# Nanobody substitutions against a DUF2963 domain-containing protein

This site asks a binder to cover aromatic and methionine side chains spread over strands and loops, while accommodating the polar and charged groups among them. The target is a DUF2963 domain-containing protein from Candidatus Phytoplasma solani, possibly a single domain of it, and the binder is a nanobody. All structures and binding changes described here are computational predictions, not observations.

Target sequence: MIEKEIFYLNKEKNKIDYIKEYDKETQKLFKIFYYCFDGKTIMFINEYDEETQMLIKETNYYFMKEKIHYISKYEYNKKLCINVKIKDIFFLLDGKTINYIKEYDKEEQRLIRYIKYYTNGQIECIQEYLTPETTCFPNTEPQILIKETFYRDDGKTIHLIKEYDKGDRGKDTLIKIIDEKVCCQCLLKYS

Starting nanobody: QVQLVESGGGLVQAGGSLRLSCTASGRTSSILIMAWFRQAPGKEREFLATVYWIDGTAYYMDSVKGRFTISRDKGKNTVYLQMDSLKPEDTAVYYCTAVAGGYTRYLYWGQGTQVTVSS

The two are predicted to dock like this:
């Protein structure tokens, strides 16, 4: 139940500029396809919440290719009365295999998690960031890494955990993995 | 907003070369691509070449491929069009454009620079 409105770059109407898609019943815009200047290759797609008309998703393609480069997701924060980015998903050059994901705190608009993947689709590394308790200047404070978890290429066996002391800044905590069948144990008693 | 300022246009003899420059200023952090168009009198505006801002990858229309080279300098927020083996048919006003992302697509145009190729 989709109505399309097609805009062209030229009078001959054989080179597409952009396409708007509307819900037929509500007549609300929910998607726009933006094309490259060749008039046939999609550059990026914006998706909107029909009720609020806020941007909720952006899909960007690798230049002049039909392969996704990244997807950004947004949510409306009612408390702050603003639309905020909550997630970025980045793909490898094949446009299908996830390279990494960034996750953001809705309230403070700061990076809280970074997830790196192996090319086989399994998790390689998770980085976790602290949002400072004092938030007077949320976008001006440094991003504080507090934990890194490294996996082997099966995406289940933990290879290494580094924990950073919030009070001492930059102090590494190493967890030694002793047996391939054993989940890691924290062996770091002396830092 | 983004402002675009072209330079480097002028009069040149057939077979000669000319280099156009376009510098972007303002809110340039959201620029995705920059491109060159031209418009001859009485004709529709013609897309010539574009460059992907992040990695400098270029794309050319067949009409200028092999004769024109688009490049960019991210540090100077500048795109270039090197035009070689110029023909009288290349006489036109040349426009720089930038595409930026955001709530929608934002499309910016320069004022244009005249290129005249004499026989």
């Amino acid at each position: 139940m989709i109505e399309k409105e097609i805009f062209y770059l030229n009078k001959e109407k054989n080179k597409i500029d952009y396409i708007k898609e509307y819900d037929k019943e509500t007549q609300k815009l929910f998607k726009i396809f933006y094309y490259c200047f060749d008039g046939k290759t999609i550059m990026f797609i914006n998706e909107y919440d029909e009720e609020t008309q806020m941007l909720i998703k952006e899909t960007n393609y690798y230049f002049m290719k039909e392969k996704i480069h990244y997807i950004s997701k947004y949510e409306y924060n009612k408390k702050l009365c603003i639309n905020v980015k909550i997630k970025d998903i980045f793909f490898l050059l094949d446009g299908k295999t996830i390279n990494y994901i960034k996750e953001y705190d809705k309230e403070e608009q700061r990076l809280i998690r970074y997830i790196k993947y192996y090319t086989n689709g399994q998790i390689e590394c998770i980085q976790e960031y602290l949002t400072p308790e004092t938030t007077c200047f949320p976008n001006t404070e440094p991003q504080i890494l507090i934990k890194e978890t490294f996996y082997r290429d099966d995406g289940k066996t933990i290879h290494l955990i580094k924990e950073y002391d919030k009070g001492d800044r930059g102090k590494d905590t190493l967890i030694k993995i002793i047996d391939e069948k054993v989940c890691c144990q924290c062996l770091l008693k002396y830092s | 907003q983004v402002q675009l300022v072209e330079s480097g246009g002028g009069l040149v003899q057939a077979g000669g070369s000319l280099r156009l420059s376009c510098t972007a200023s303002g809110r340039t952090s959201s620029i995705l691509i920059m491109a060159w168009f031209r418009q001859a009198p009485g004709k529709e505006r013609e897309f010539l070449a574009t460059v992907y801002w992040i990695d400098g990858t270029a794309y050319y229309m067949d009409s200028v491929k092999g004769r024109f080279t688009i490049s960019r300098d991210k540090g100077k927020n500048t795109v270039y069009l090197q035009m070689d083996s110029l023909k009288p048919e290349d006489t036109a006003v040349y426009y720089c454009t930038a595409v930026a992302g955001g709530y929608t697509r934002y499309l910016y145009w320069g004022q244009g620079t005249q290129v005249t190729v004499s026989s």

Numbering is sequential along each chain and follows no antibody scheme. All substitutions are in the nanobody, and target residues are identified as such. Each variant is built from and compared with the reference, the best design so far, which is initially the starting nanobody.

## p.Leu32Gly + p.Tyr59Asn + p.Tyr103Phe

Leu32 (CDR1) rests on target Phe44, and Tyr59 (CDR2) on target Phe63 and Met64. Tyr103 (CDR3) lies along target Tyr48, Gln53, Met54 and Leu55, hydrogen-bonding to target Asn46, Tyr48 and Gln53. The variant ranks far lower and is dropped. No reliable binding geometry emerges. Lost nonpolar surface at positions 32 and 59 may contribute, but the effects cannot be separated.

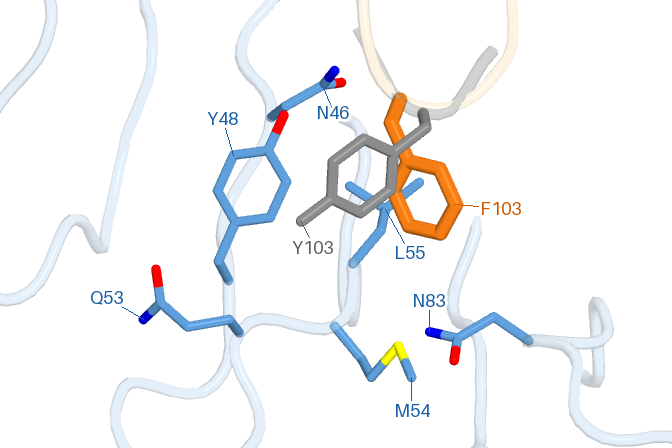
The p.Tyr103Phe substitution is shown near target Asn46, Tyr48 and Gln53, with the old side chain gray, the new one orange and target residues blue. In every panel, a dashed line is a polar contact in that particular model; only those that persist from model to model count as bonds in the text.

## p.Tyr52Leu + p.Thr104Asn

Tyr52 (CDR2) contacts target Phe63 and hydrogen-bonds to target His69, while Thr104 (CDR3) only grazes target Tyr34, Asn46 and Tyr48. This pair ranks far lower, leaving the reference unchanged. The model cannot place the nanobody with confidence. Leucine lacks both the ring and the hydroxyl of tyrosine, a plausible but unisolated cause.

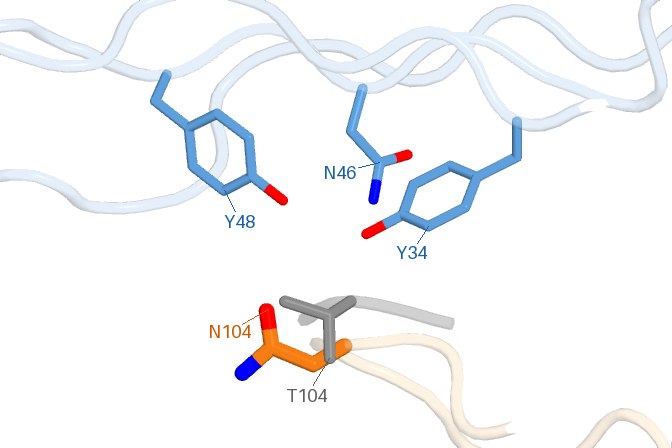
The p.Thr104Asn substitution is shown with target Tyr34, Asn46 and Tyr48.

## p.Ser30Asn + p.Ala58Thr

Ser30 (CDR1) has no persistent partner, and Ala58 (CDR2) just brushes target Phe63. The variant ranks higher and becomes the reference. Neither new residue engages the target consistently, and nanobody Thr57 loses target Phe63, so the contacts do not explain the gain.

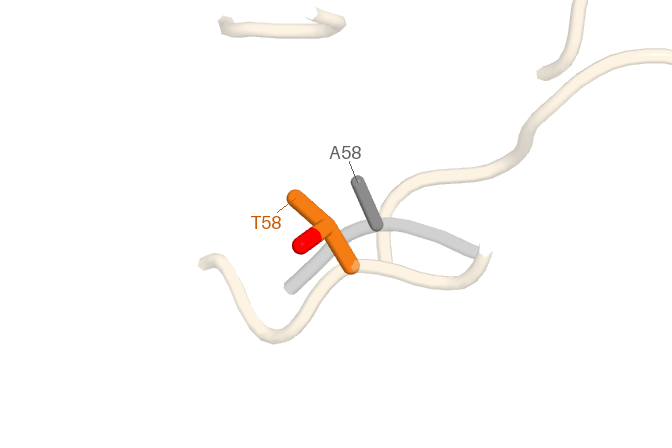
The p.Ala58Thr substitution is shown, with no target residue close enough to draw.

## p.Thr104Glu

Thr104 (CDR3) has only marginal contact with target Tyr34, Asn46 and Tyr48. With glutamate there, the design ranks higher and is carried forward. Glu104 forms a salt bridge with target Lys20 and lies against target Ile32, suggesting that length and negative charge let it reach partners threonine cannot. Elsewhere, nanobody Tyr52 trades its hydrogen bond to target His69 for one to the target Tyr61 backbone, and nanobody Phe47 gains target Phe63.

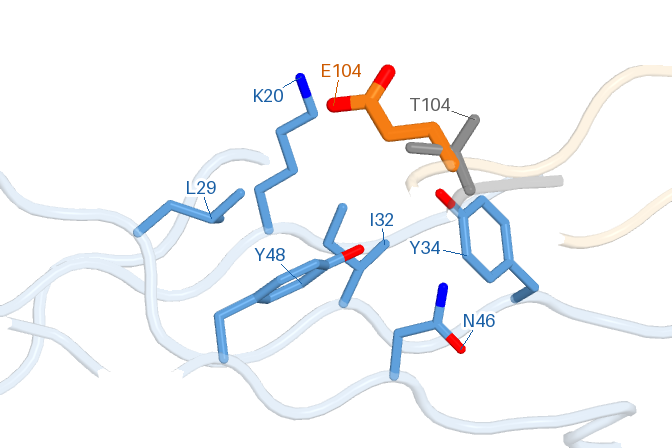
The p.Thr104Glu substitution is shown with target Lys20, Ile32 and Tyr34.

## p.Ile33Leu + p.Gly101Asn + p.Leu107Asp

Ile33 (CDR1) touches target Met43 and Phe63. In CDR3, Gly101 has no regular partner and Leu107 skims target Phe37. The combination ranks higher and is the new reference.

Leu33 keeps only target Phe63, and Asp107 remains peripheral. Asn101 lies against target Phe44 and hydrogen-bonds to target Asn46 and Glu58. An amide suits these polar neighbors and may account for the gain, though it is not tested alone. Nanobody Arg105 loses its salt bridge with target Asp17 but gains target Met43 and a hydrogen bond to the target Tyr35 backbone.

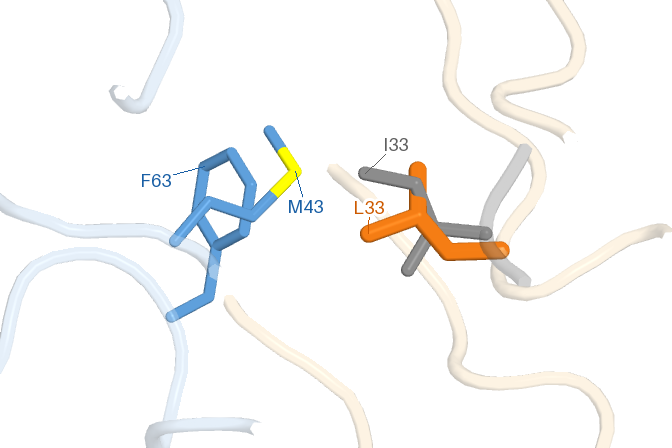
The p.Ile33Leu substitution is shown with target Met43 and Phe63.

## p.Tyr52Gly + p.Ile54Tyr + p.Tyr59Leu

In CDR2, Tyr52 hydrogen-bonds to the target Tyr61 backbone and contacts target Phe63, His69 and Tyr70. Ile54 meets target Tyr70 and Phe90, and Tyr59 covers target Phe63 and Met64. The variant ranks far lower and is discarded.

The nanobody shifts on the target. Gly52 retains only a trace of contact with target Phe63, Tyr54 meets target His69 instead, and Leu59 keeps both partners while adding target Asp38. Removing the well-connected ring at position 52 is a likely contributor.

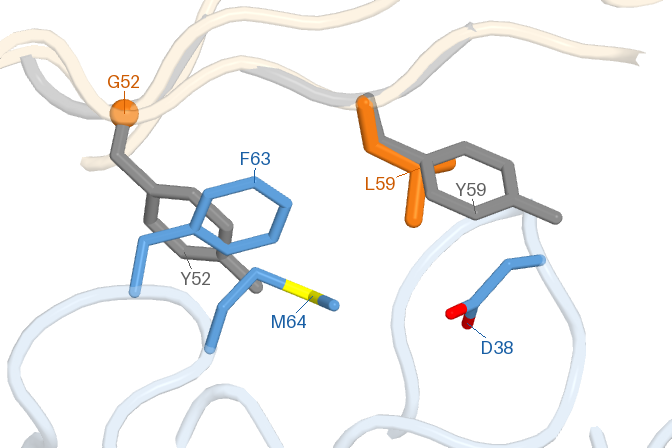
The p.Tyr52Gly and p.Tyr59Leu substitutions are shown near target Asp38, Phe63 and Met64, with the old binder superposed on the new pose.

## p.Ala35Asn + p.Thr50Asp + p.Tyr52Ser

Ala35 (CDR1) sits against target Phe37 and Thr50 (CDR2) against target Phe63, which Tyr52 also touches along with target Tyr61, His69 and Tyr70. Ranking far lower, this variant is not kept. Its placement is unresolved. Polar or charged groups probably suit these aromatic surfaces poorly, and the Tyr52 ring is again missing.

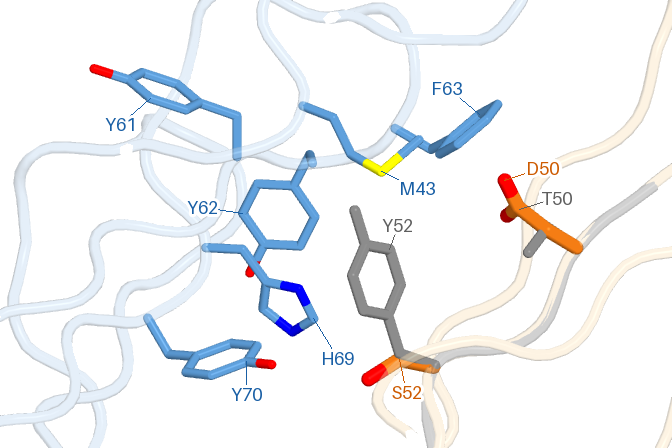
The p.Tyr52Ser and p.Thr50Asp substitutions are shown near target Tyr61, Phe63 and His69, with the variant superposed on the earlier pose.

## p.Ile54Val

Ile54 (CDR2) lies against target Tyr70 and Phe90. Valine ranks about level, so the reference stands. It reaches both rings, suggesting that the extra carbon of isoleucine adds little.

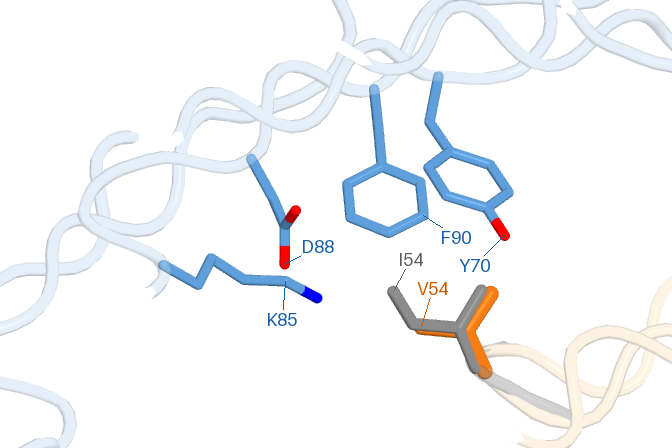
The p.Ile54Val substitution is shown with target Tyr70 and Phe90.

## p.Thr57Val

Thr57 (CDR2) contacts target Tyr62 and His69. The ranking is essentially unchanged, and threonine stays. The similarly shaped valine keeps both partners, so the hydroxyl appears dispensable.

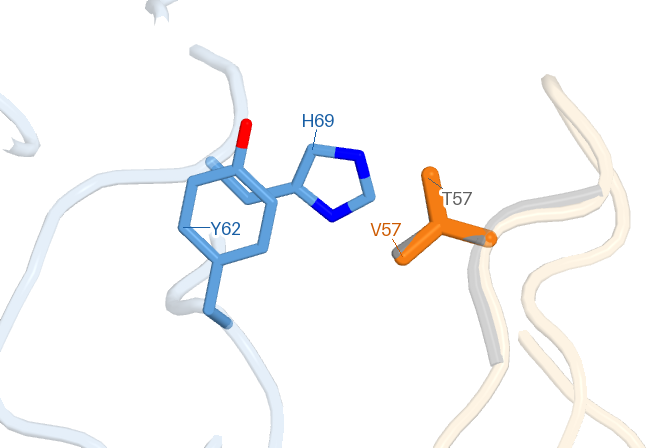
The p.Thr57Val substitution is shown with target Tyr62 and His69.

## p.Arg105Ile

Arg105 (CDR3) lies along target Tyr34, Met43 and Phe44. Its backbone hydrogen-bonds to target Tyr34, and it also bonds to the target Tyr35 backbone. This single substitution ranks far lower and is rejected. The nanobody adopts a different orientation, with Ile105 against target Tyr70. A short, branched side chain probably cannot replace arginine's combination of reach and hydrogen bonding.

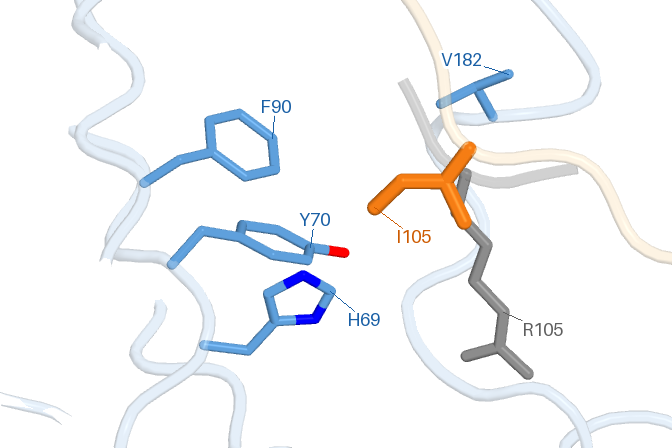
The p.Arg105Ile substitution is shown near target His69, Tyr70 and Phe90, with the old binder superposed on the new pose.

## p.Tyr103Leu

Tyr103 (CDR3) rests on target Tyr48, bonds to it through its own backbone, and hydrogen-bonds to the target Gln53 backbone. The variant ranks alongside the reference without replacing it. Leu103 touches target Met54 and makes backbone hydrogen bonds to target Asn46 and Tyr48. The main chain may therefore matter more here than the ring.

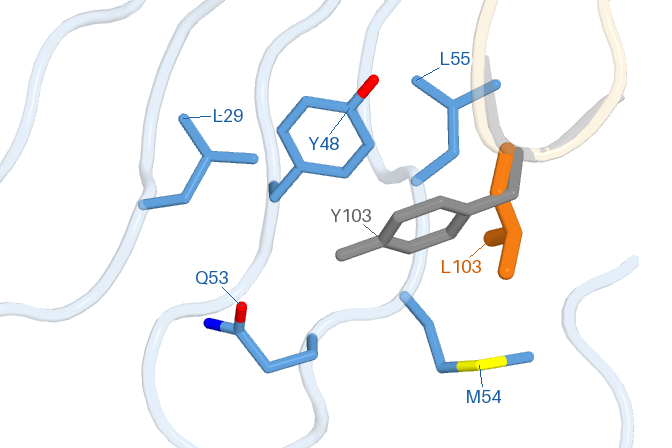
The p.Tyr103Leu substitution is shown with target Tyr48, Gln53 and Met54.

## p.Trp53Ile + p.Ile54Pro + p.Asn101Gly

In CDR2, Trp53 has no lasting target contact and Ile54 meets target Tyr70 and Phe90. Asn101 (CDR3) touches target Phe44 and bonds to target Asn46 and Glu58. Together the substitutions rank far lower, and none is retained.

Ile53 remains unengaged, Pro54 only grazes target His69, and Gly101 loses the hydrogen bonds. Nanobody Asp55 also loses its bond to target His69. Both the missing amide and distortion of CDR2 by proline could contribute.

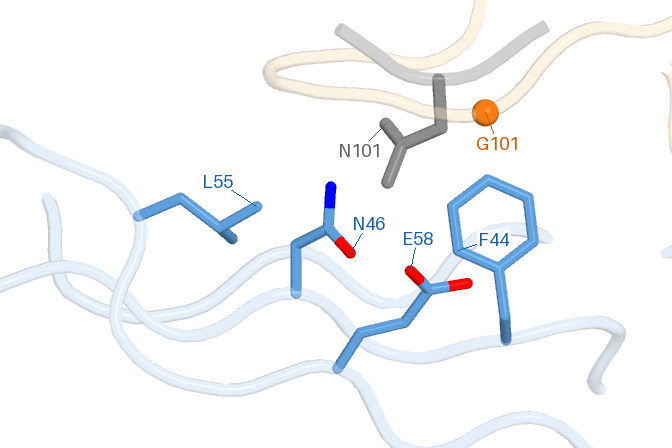
The p.Asn101Gly substitution is shown with target Phe44, Asn46 and Glu58.

## p.Ile54Val + p.Asn101Lys + p.Asp107Leu

Ile54 (CDR2) contacts target Tyr70 and Phe90. In CDR3, Asn101 engages target Phe44, Asn46 and Glu58, while Asp107 brushes target Phe37. The variant ranks lower, and the reference holds.

Val54 keeps only target Phe90, and Leu107 has no consistent partner. Lys101 forms a salt bridge with target Glu58 and bonds to target Asn60, but no longer to target Asn46. Because p.Ile54Val alone is neutral, the CDR3 substitutions are the likelier cause. A new salt bridge does not guarantee stronger predicted binding.

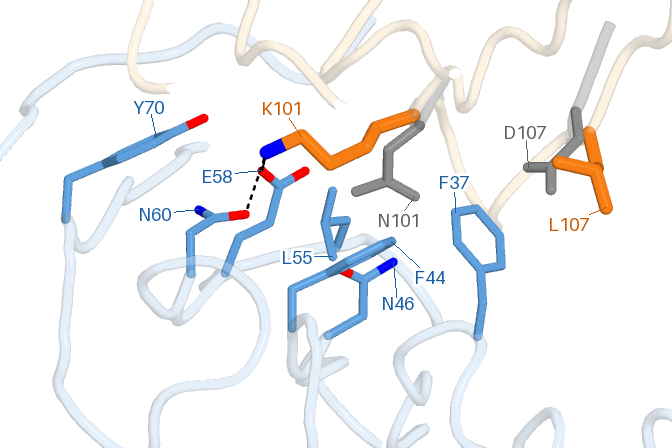
The p.Asn101Lys and p.Asp107Leu substitutions are shown with target Phe37, Asn46, Glu58 and Asn60.

## p.Ile54Met

Ile54 (CDR2) sits against the rings of target Tyr70 and Phe90. Methionine ranks much the same and is not adopted. It keeps both contacts and extends to target Asp88, consistent with a position that accepts aliphatic side chains of several lengths.

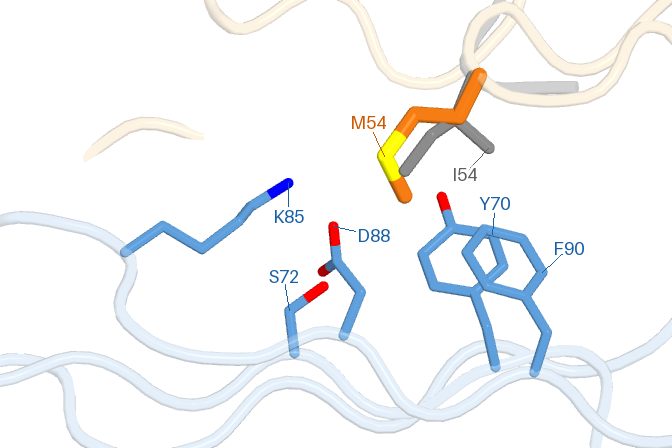
The p.Ile54Met substitution is shown with target Tyr70, Asp88 and Phe90.

## p.Tyr59Ile

Tyr59 (CDR2) covers target Phe63 and Met64. The isoleucine variant ranks lower, so tyrosine remains. Ile59 touches target Tyr62, Phe63 and Lys65 but loses target Met64, while nanobody Ala35 and Phe47 lose target Phe37. A flat ring probably fits this target loop better than a branched chain.

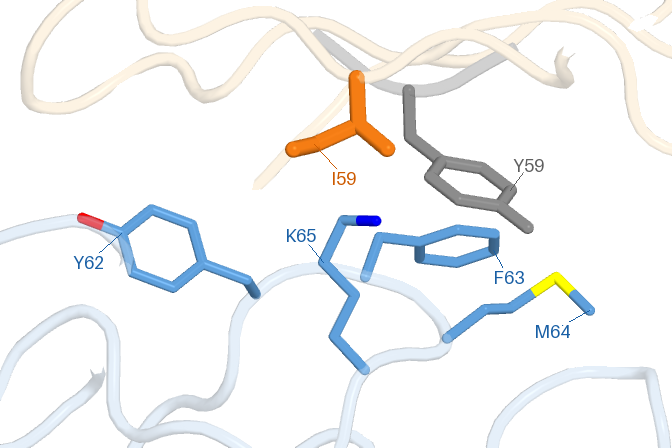
The p.Tyr59Ile substitution is shown with target Tyr62, Phe63, Met64 and Lys65.

## p.Thr57Asn + p.Tyr103Trp

Thr57 (CDR2) meets target Tyr62 and His69, and Tyr103 (CDR3) engages target Tyr48 and the target Gln53 backbone. The pair ranks on a par with the reference, which is retained. Asn57 keeps its partners. Trp103 preserves the tyrosine's interactions, adding target Leu29 and a backbone hydrogen bond to target Asn46, but nanobody Glu104 loses target Ile32. Both positions again appear permissive.

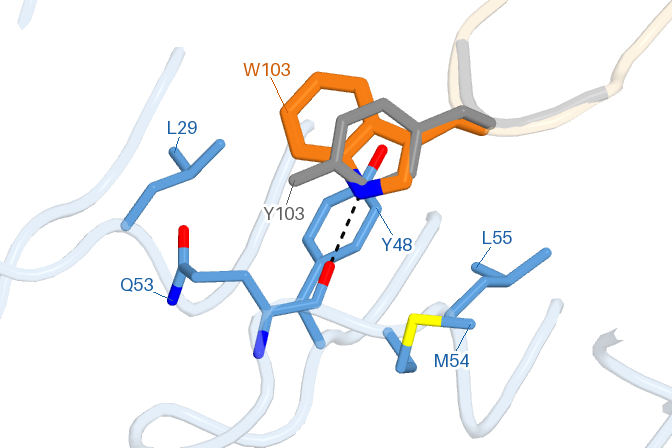
The p.Tyr103Trp substitution is shown with target Leu29, Tyr48 and Gln53.

## p.Ile54Val + p.Tyr59Leu + p.Gly102Val

In CDR2, Ile54 contacts target Tyr70 and Phe90, and Tyr59 contacts target Phe63 and Met64. Gly102 (CDR3) skims target Leu55. This variant ranks far lower and is set aside.

Val54 disengages, Leu59 touches only target Tyr62, and Val102 grazes target Phe44. Nanobody Tyr103 loses its side-chain contacts with target Tyr48 and Gln53. Loss of the Tyr59 ring and a stiffer CDR3 backbone are plausible causes, since p.Ile54Val is tolerated alone.

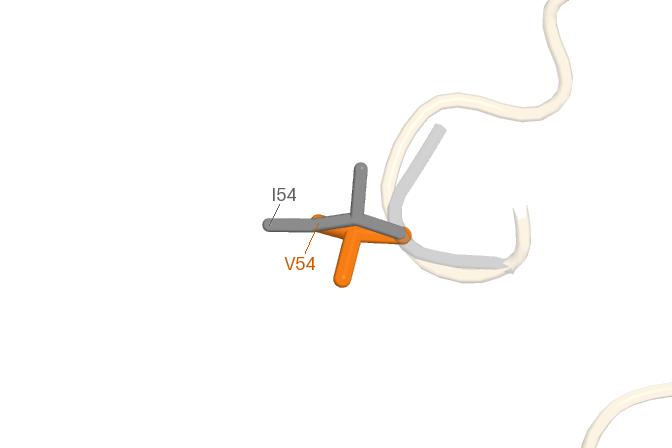
The p.Ile54Val substitution is shown with the old binder superposed on the new pose and no target residue close enough to draw.

## p.Val99Leu + p.Arg105Val

In CDR3, Val99 touches target Phe37, and Arg105 engages target Tyr34, Tyr35, Met43 and Phe44. The variant ranks far lower and is not carried forward. The nanobody docks differently, and neither new residue holds a target contact. This resembles p.Arg105Ile, so losing arginine may be explanation enough.

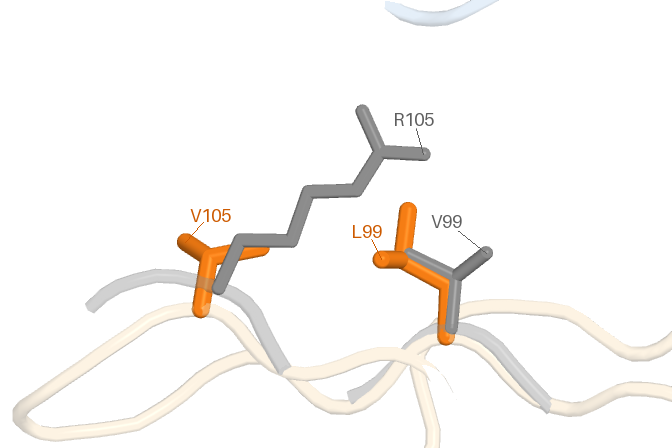
The p.Arg105Val and p.Val99Leu substitutions are shown with the old binder superposed on the new pose and no target residue close enough to draw.

## The best design and what the predictions favor

The best design carries p.Ser30Asn + p.Ile33Leu + p.Ala58Thr + p.Gly101Asn + p.Thr104Glu + p.Leu107Asp. It ranks far higher than the starting nanobody, with a confidently predicted interface.

Final nanobody: QVQLVESGGGLVQAGGSLRLSCTASGRTSNILLMAWFRQAPGKEREFLATVYWIDGTTYYMDSVKGRFTISRDKGKNTVYLQMDSLKPEDTAVYYCTAVANGYERYDYWGQGTQVTVSS

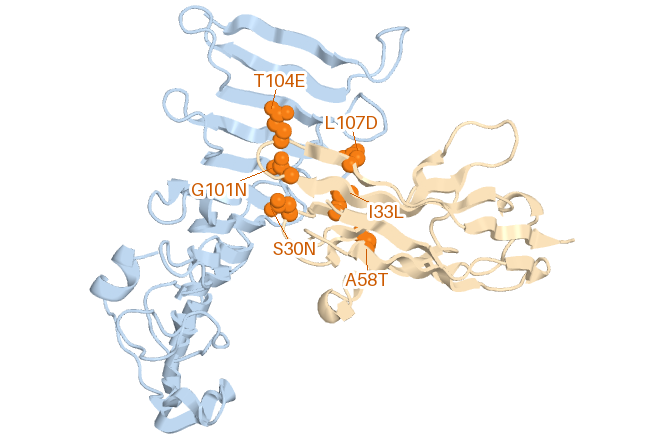
The final complex is shown with the target pale blue, the binder pale orange and side chains that differ from the start as orange spheres.

The predictions favor largely nonpolar cover for target Phe37 and Phe63, supplied by nanobody Leu33, Ala35, Thr50, Val99 and framework Phe37 and Phe47. In CDR2, they favor tyrosine at position 59, over target Phe63 and Met64, and probably at position 52, although that residue is never changed alone.

In CDR3, they favor well-placed polar groups: Arg105 along target Tyr34, Tyr35, Met43 and Phe44, Glu104 opposite target Lys20, and, less certainly, Asn101 between target Asn46 and Glu58. Other nanobody positions allow some choice. Position 54 accepts isoleucine, valine or methionine, position 57 accepts threonine, valine or asparagine, and position 103 accepts tyrosine, leucine or tryptophan.

The clearest predicted liabilities are a short, branched side chain at nanobody position 105 and isoleucine at 59. On evidence from combined substitutions only, the predictions also argue against a nonaromatic residue at 52, asparagine at 35, aspartate at 50, proline at 54 and valine at 102.